The target is a DUF357 domain-containing protein from Candidatus Aenigmatarchaeota archaeon.

Target sequence: MSTEEKLREEIKKWMKRLEEAVEKTRALNNKGGEFLANIKAYQSDSLHFYQKGDLIRSFEALIWAWAYLEIGKDIGILG

Starting nanobody, numbered sequentially along the chain: DVQLQASGGGSVQAGGSLRLSCVASQNIVGRKVMGWYRQVPGSQRERVALILPKFIYYAGSVEGRFTISRDNAKNSIYLQMNNLKPEDSAVYYCRARLLGDYWGQGTQVTVSS

In silico complex, binder last:
């Protein structure tokens, strides 16, 4: 499997996992709501770049979306 | 693989200021979740400050007194600590997260009353 094909599969896998995790996540305060909006914006950016074949930018956006989700839970503004 | 070097600790009277620096061995500061943590003997490391794109977090106990900042050109983060209190005495560690989890060696901060 080529490097490009491996990256496409990783992006699809983590996009799905993130979508499922976001569905189970709620904002615990106003800052948490801002985090969820930012996470969704990164998800949208990831899909946009994926569809344009820009897999590097797609993966970076996905990674930042996931980072905000994890940090939001870690600091107690997402549940 | 990634090395983080924290410095700038020292002894200071309550009310004083210190500036901590953390230099990374690779060009990663703008691409990682960077942060400062602290630990007193016998306790777990506690989160002090984090810096992400468009977001900075501070622990409630330091908010308004500490400022985290980033200099991508120098591959460094900083912690400006003002109005220091004896309870701020700890070993301070920098940490880089996201696609890896790396800790610097600590730098001691001692605040005397």
């Amino acid at each position: 499997m080529s490097t490009e094909e491996k990256l496409r599969e990783e992006i699809k896998k983590w996009m799905k996992r993130l979508e499922e995790a976001v569905e189970k996540t709620r904002a615990l305060n106003n800052k948490g709501g801002e985090f969820l909006a930012n996470i969704k914006a990164y998800q949208s950016d990831s899909l946009h770049f994926y569809q344009k074949g820009d897999l590097i930018r797609s993966f970076e956006a996905l990674i930042w979306a996931w980072a905000y989700l994890e940090i939001g839970k870690d600091i107690g503004i997402l549940g | 693989d990634v090395q983080l070097q924290a410095s700038g600790g020292g002894s200071v009277q309550a009310g004083g200021s210190l500036r901590l620096s953390c230099v990374a061995s690779q060009n990663i500061v703008g691409r990682k979740v960077m942060g400062w943590y602290r630990q007193v003997p016998g306790s777990q490391r506690e989160r002090v400050a984090l810096i992400l794109p468009k977001f900075i977090y501070y622990a409630g106990s330091v908010e308004g007194r500490f400022t985290i900042s980033r200099d991508n050109a120098k591959n460094s983060i900083y912690l400006q600590m003002n109005n220091l209190k004896p309870e701020d005495s700890a070993v301070y560690y920098c940490r880089a997260r996201l696609l890896g989890d790396y800790w610097g060696q600590g730098t001691q901060v001692t605040v005397s009353s």

The structures and outcomes here are computed rather than measured, so read every effect on binding as a prediction.

Q: What happens when the binder takes proline in place of Val33 in CDR1, along with aspartate in place of Leu52 and leucine in place of Phe55 in CDR2?

A: The modelled interface deteriorates sharply. The original residues cover a largely hydrophobic stretch of the target: Val33 meets Trp64 and Ile71, Leu52 meets Tyr68 and Ile71, and Phe55 meets Lys31, Phe35 and Ile75. The variant cannot be placed reliably. A charge on this surface may be costly, but the trial cannot separate the three mutations.

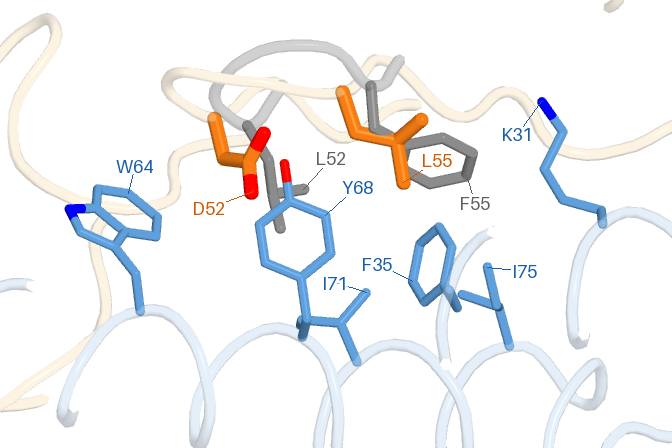
Leucine at 55 and aspartate at 52, overlaid on the earlier pose near target Phe35, Tyr68 and Ile71, with old side chains gray, new ones orange and target residues blue. In every panel, a dashed line is a polar contact in that particular model; the discussion ignores those that don't recur across predictions.

Q: What about valine in place of the binder's Leu52?

A: This is predicted to weaken binding. Leucine rests against target Tyr68 and Ile71, and the shorter, beta-branched valine may not reach them as well, though its pose is too uncertain to tell.

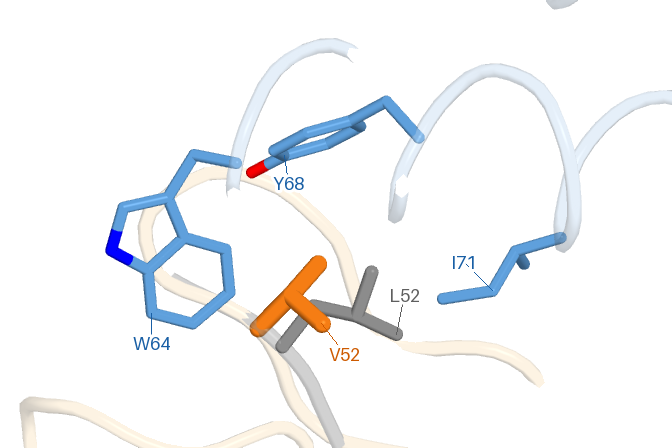
Valine in place of Leu52, with target Trp64, Tyr68 and Ile71.

Q: How does the binder fare with tyrosine in place of Arg97 in CDR3?

A: The predicted effect is negative. Arg97 forms a salt bridge with target Asp74, which a neutral tyrosine cannot reproduce. That loss may matter here, but the model offers no dependable view of where the ring goes.

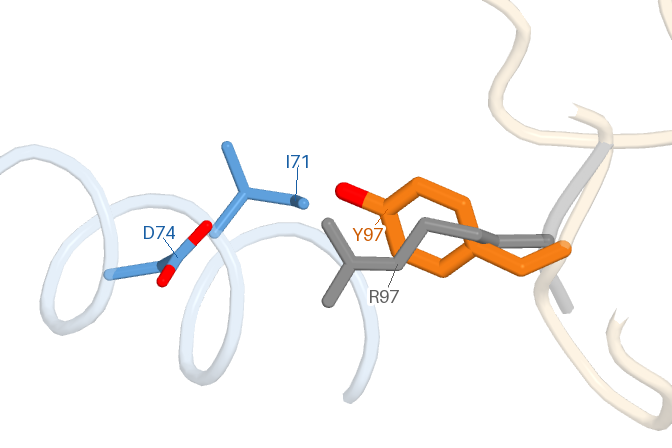
Tyrosine in place of Arg97, overlaid on the earlier pose beside target Ile71 and Asp74.

Q: What does aspartate in place of Pro53 do in the binder's CDR2?

A: The variant is predicted to bind much more weakly. Proline lies against target Trp64, and its ring both suits an aromatic face and restrains the loop. Aspartate offers neither property, which may be why no convincing pose emerges.

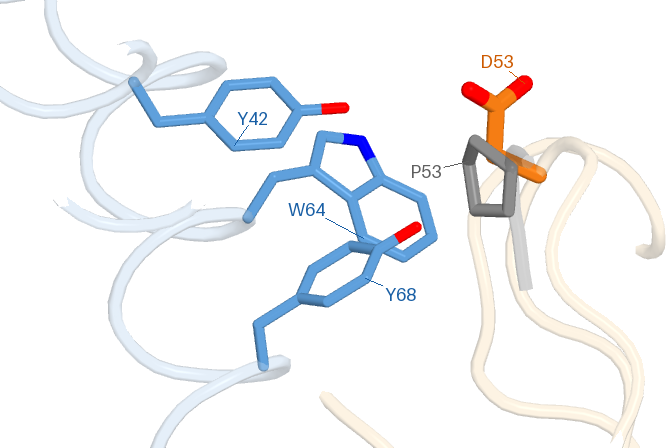
Aspartate in place of Pro53, overlaid on the earlier pose near target Tyr42, Trp64 and Tyr68.

Q: Suppose the binder gets phenylalanine in place of both Gly30 in CDR1 and Pro53, plus tyrosine in place of Leu99 in CDR3?

A: The predicted effect is strongly negative. In the incumbent, Gly30 grazes target Trp64, Pro53 sits against it, and Leu99 contacts target Ile63. The added rings could crowd this area, but their contacts are unresolved and none can be blamed individually.

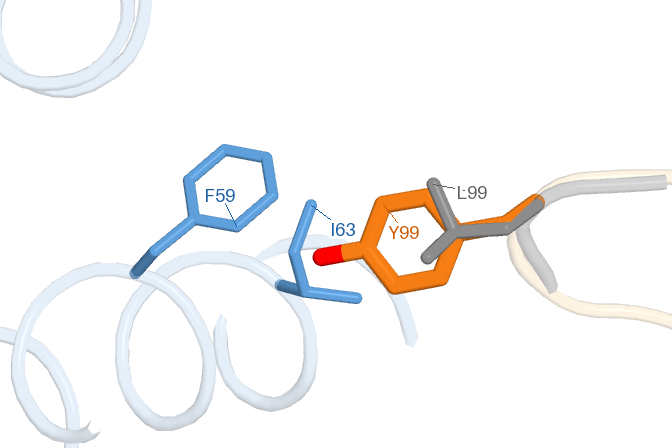
Tyrosine in place of Leu99, overlaid on the earlier pose by target Phe59 and Ile63.

Q: What does leucine in place of the binder's Phe55 do alone?

A: The modelled interface deteriorates. Phenylalanine spans target Lys31, Phe35 and Ile75, while the leucine variant has no trustworthy placement. Leucine may give up some of the ring's packing without adding anything in return.

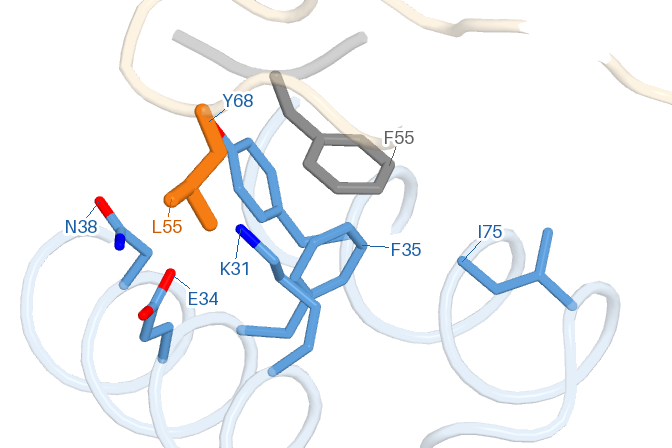
Leucine in place of Phe55, with target Lys31, Phe35 and Ile75.

Q: And arginine in place of Tyr57 in the binder's CDR2?

A: This is predicted to weaken binding greatly, leaving the starting design as the incumbent. Tyr57 leans on target Ile75. The new contacts are uncertain, but a flexible, charged side chain is plausibly a poor partner for isoleucine.

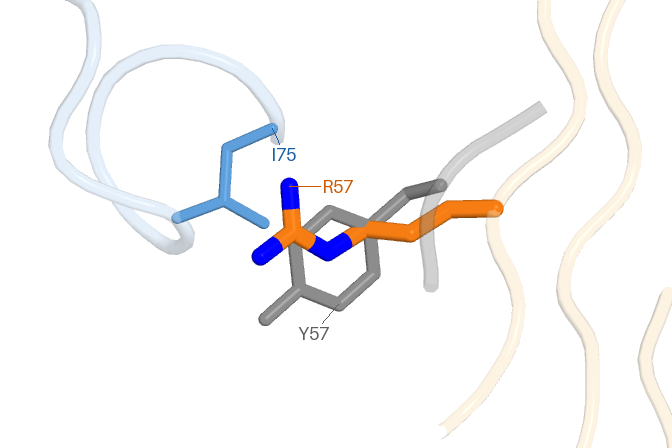
Arginine in place of Tyr57, next to target Ile75.

Q: What comes of asparagine in place of the binder's Phe55?

A: The modelled interface improves, and this variant becomes the incumbent. Asn55 gives up the contacts with target Lys31 and Ile75 but keeps Phe35, adds packing against Tyr68, and hydrogen-bonds to Asn38 and Tyr68. Its amide appears to satisfy polar groups on the target that neither phenylalanine nor leucine can.

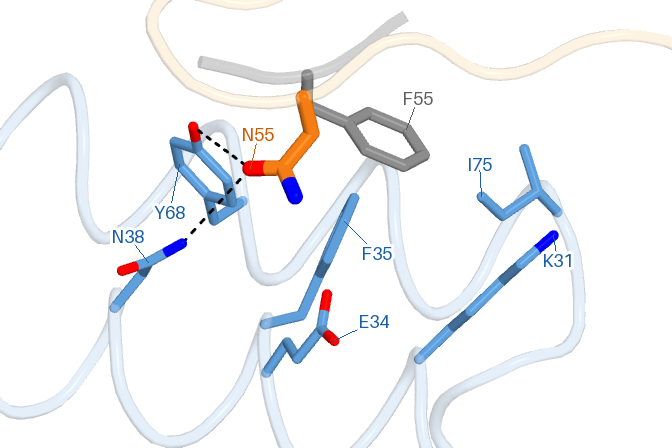
Asparagine in place of Phe55, with target Phe35, Asn38 and Tyr68.

Q: With Asn55 carried forward, what does glycine in place of Lys32 do in the binder's CDR1?

A: Predicted binding is much weaker, with no well-defined pose. Lys32 only brushes target Trp64, so contacts do not explain the result. One possibility is that glycine makes the loop too flexible.

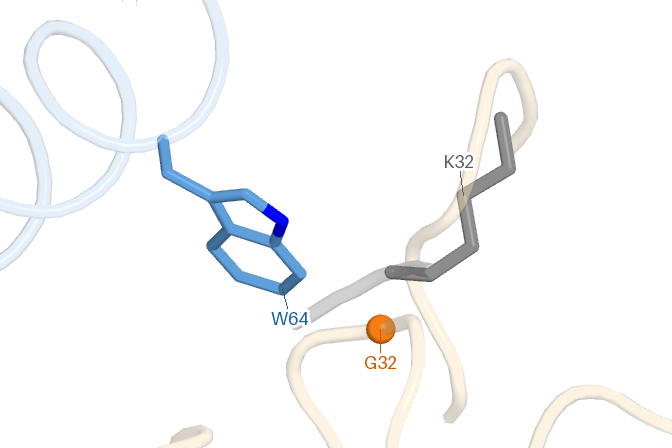
Glycine in place of Lys32, near target Trp64.

Q: What if the binder has isoleucine in place of Lys32, tyrosine in place of Pro53 and phenylalanine in place of its CDR2 neighbour Lys54?

A: The modelled interface deteriorates severely. In the incumbent, Lys32 skims target Trp64, Pro53 nestles against target Trp64 and Tyr68, and Lys54 has a backbone hydrogen bond with that tyrosine. Bulky rings might disrupt this arrangement, but the variant's placement is unreliable and the cause is not isolated.

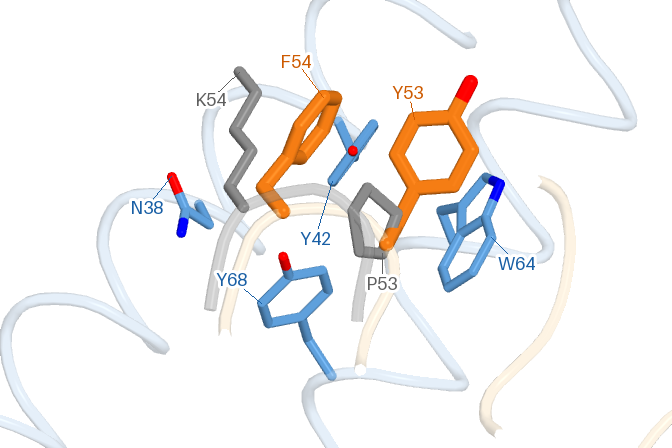
Tyrosine at 53 and phenylalanine at 54, overlaid on the earlier pose near target Asn38, Tyr42, Trp64 and Tyr68.

Q: How about arginine in place of the binder's Lys54?

A: Predicted binding is essentially unchanged, and the incumbent keeps its lysine. Arginine preserves both the positive charge and the backbone hydrogen bond with target Tyr68, and gains no new contact in this model.

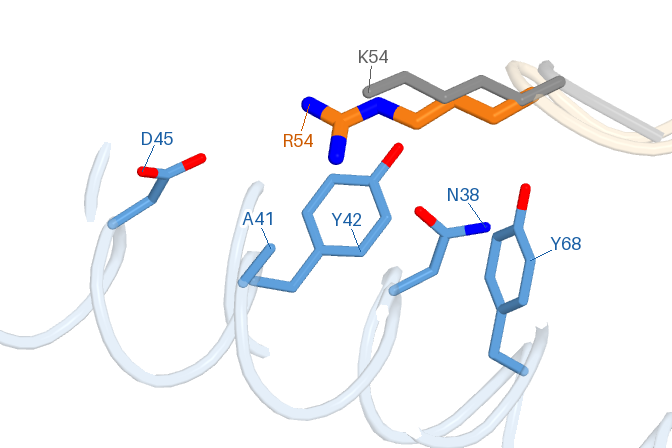
Arginine in place of Lys54, with target Asn38, Tyr42, Asp45 and Tyr68.

Q: What does phenylalanine in place of the binder's Pro53 do by itself?

A: The predicted effect is strongly negative. Proline's fit against target Trp64 and Tyr68 gives way to an uncertain pose. Since both a charged and a hydrophobic replacement fare badly, proline's compact shape or backbone restraint probably matters.

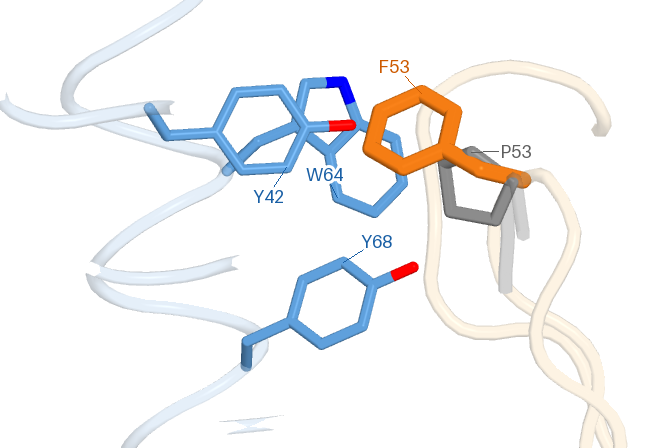
Phenylalanine in place of Pro53, overlaid on the earlier pose beside target Tyr42, Trp64 and Tyr68.

Q: And glycine in place of the binder's Asn55?

A: The design is predicted to bind far more weakly. Glycine has no side chain to pack on target Phe35 and Tyr68 or to hydrogen-bond with Asn38 and Tyr68. Although the variant cannot be positioned with confidence, this suggests that asparagine offers more than reduced bulk.

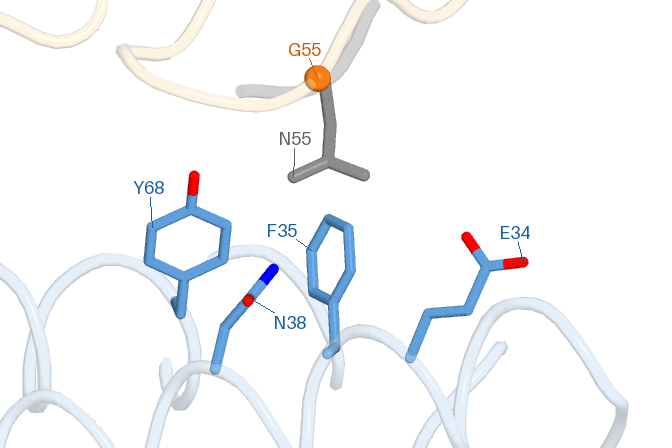
Glycine in place of Asn55, with target Phe35, Asn38 and Tyr68.

Q: What follows from proline in place of Arg31 in the binder's CDR1, arginine in place of Lys54 and phenylalanine in place of Asn55?

A: The modelled interface deteriorates. Where Arg31 hardly reaches target Trp64, Pro31 contacts target Glu60, Ile63 and Trp64. Arg54 adds a hydrogen bond to target Asn38, and the binder's framework Arg47 gains packing on target Asp74. However, Phe55 trades asparagine's hydrogen bonds for contact with target Lys31 and Ile75, and binder Leu98 loses target Trp64. The gains apparently do not cover the losses.

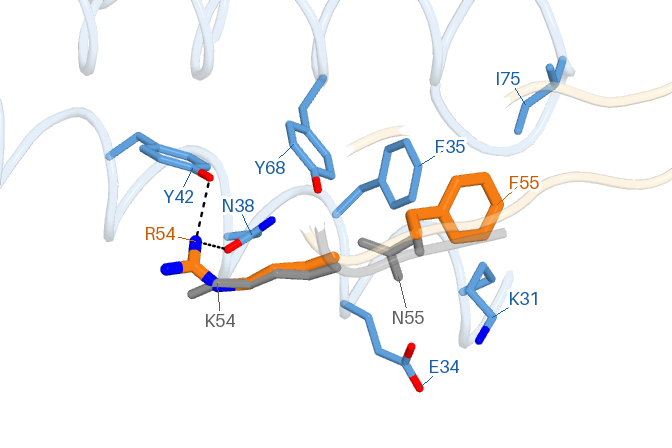
Phenylalanine at 55 and arginine at 54, with target Lys31, Phe35, Asn38, Tyr68 and Ile75.

Q: How does serine in place of the binder's Lys32 fare?

A: It is predicted to strengthen binding, and Ser32 joins Asn55 in the incumbent. Like lysine, serine makes only glancing contact with target Trp64, so the local contacts explain little. Elsewhere, Asn55 gains a backbone hydrogen bond with target Tyr68. Serine may help the loops settle without the looseness of glycine.

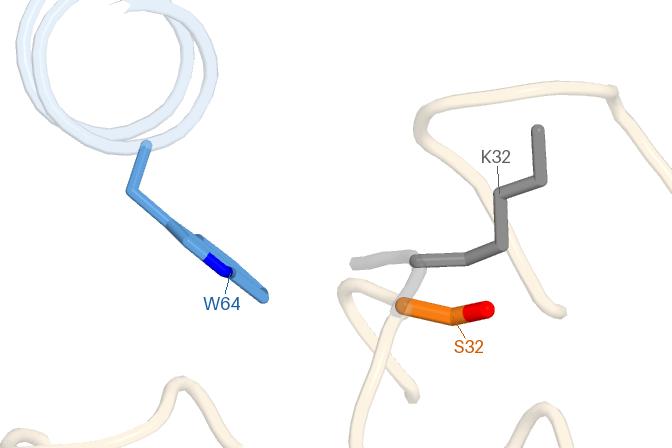
Serine in place of Lys32, near target Trp64.

Q: What happens with arginine in place of both Gly30 and Lys54 in the binder, together with tyrosine in place of Arg97?

A: The variant is predicted to bind more tightly, and all three mutations enter the incumbent. Arg54 keeps the contacts lysine has by now with target Asn38, Tyr42 and Tyr68, and adds a salt bridge to Asp45. Tyr97 packs against target Ile71, Arg30 only skirts target Glu60 and Trp64, and Asn55 loses its recent backbone hydrogen bond.

Alone in earlier designs, Arg54 is neutral and Tyr97 unfavorable, so context seems to matter. Just before this trial, Arg97 scarcely contacts target Ile71 and Asp74, leaving no salt bridge to lose. No single mutation can claim the gain.

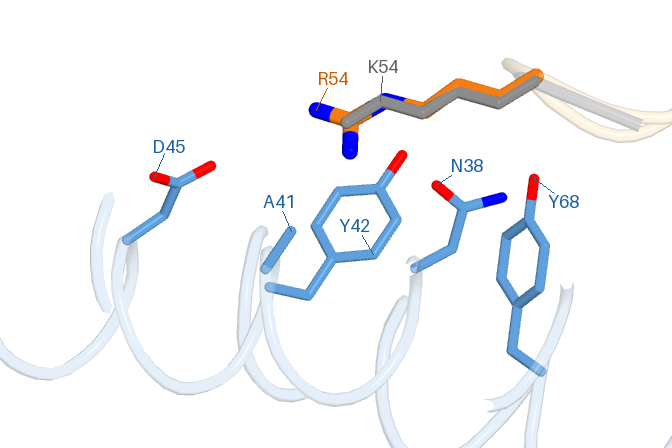
Arginine in place of Lys54, among target Asn38, Tyr42, Asp45 and Tyr68.

Q: What about aspartate in place of the binder's Arg54?

A: The predicted effect is large and negative. The backbone hydrogen bond with target Tyr68 survives, but the packing on Asn38 and Tyr42 and the salt bridge with Asp45 disappear. The short, acidic side chain probably lacks the reach, and may be repelled by target Asp45.

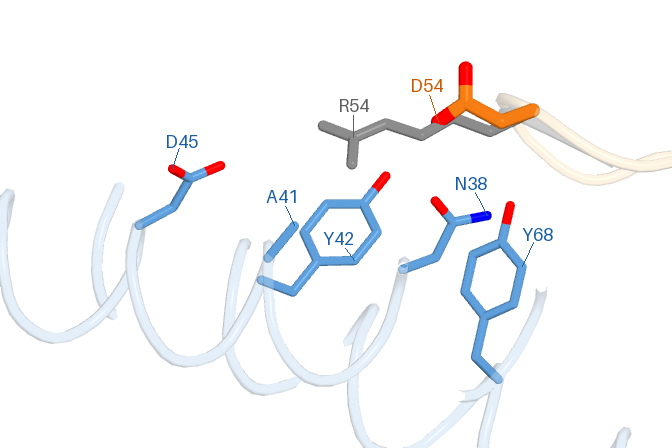
Aspartate in place of Arg54, with target Asn38, Tyr42, Asp45 and Tyr68.

Q: What does phenylalanine in place of Asn55 do as the only mutation to this incumbent?

A: It is predicted to weaken binding substantially. The ring contacts target Lys31, Phe35, Tyr68 and Ile75, but the hydrogen bonds to Asn38 and Tyr68 are gone. This supports the inference that polar pairing is worth more here than broader packing.

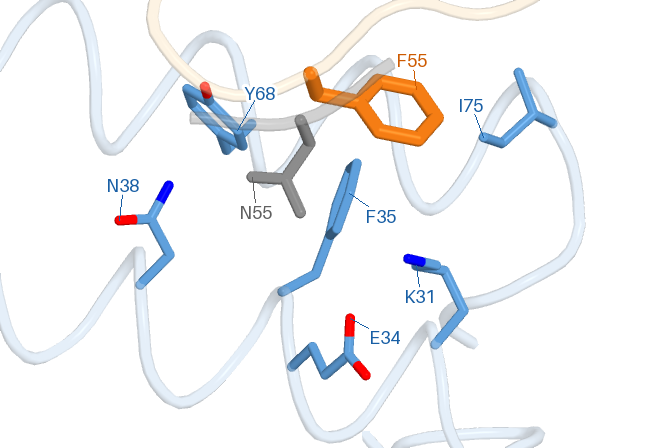
Phenylalanine in place of Asn55, with target Lys31, Phe35, Asn38, Tyr68 and Ile75.

The best design overall carries Arg30, Ser32, Arg54, Asn55 and Tyr97. It is predicted to bind much more tightly than the starting nanobody, with moderate confidence in the modelled interface.

Final sequence: DVQLQASGGGSVQAGGSLRLSCVASQNIVRRSVMGWYRQVPGSQRERVALILPRNIYYAGSVEGRFTISRDNAKNSIYLQMNNLKPEDSAVYYCRAYLLGDYWGQGTQVTVSS

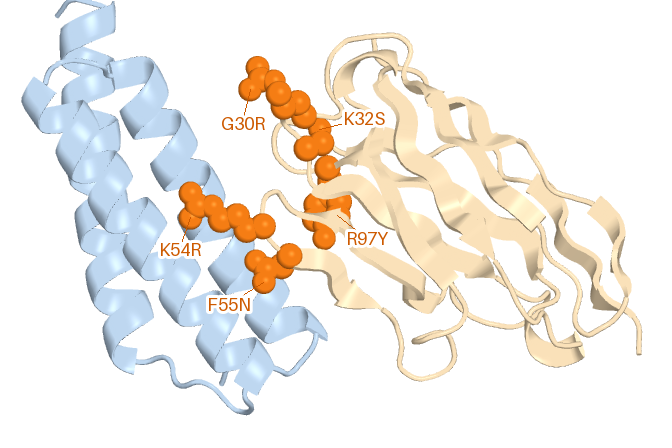
The whole final complex, with the target pale blue, the binder pale orange and side chains that differ from the start as orange spheres.

Against this target, the predictions favor a binder that covers a hydrophobic, helical surface and pairs with the polar residues beside it. Binder Val33, Leu52 and Pro53 together cover target Trp64, Tyr68 and Ile71. In CDR3, Tyr97 meets target Ile71 and Leu98 meets target Ile63, Trp64 and Ala67. Binder Tyr57 and Arg47 rest on target Ile75, while framework Glu63 forms a salt bridge with target Lys31.

The clearest preferences lie in the binder's CDR2: leucine's reach at 52, a compact proline at 53, a long positive side chain at 54 for target Asp45, a hydrogen-bonding asparagine at 55 for target Asn38 and Tyr68, and tyrosine over arginine at 57. Serine is favored at 32, while tyrosine at 97 is supported only in combination. The predictions argue against shortening 52, putting an aromatic ring at 53, placing aspartate at 53 or 54, using glycine at 32 or 55, and trading the hydrogen bonds at 55 for hydrophobic bulk.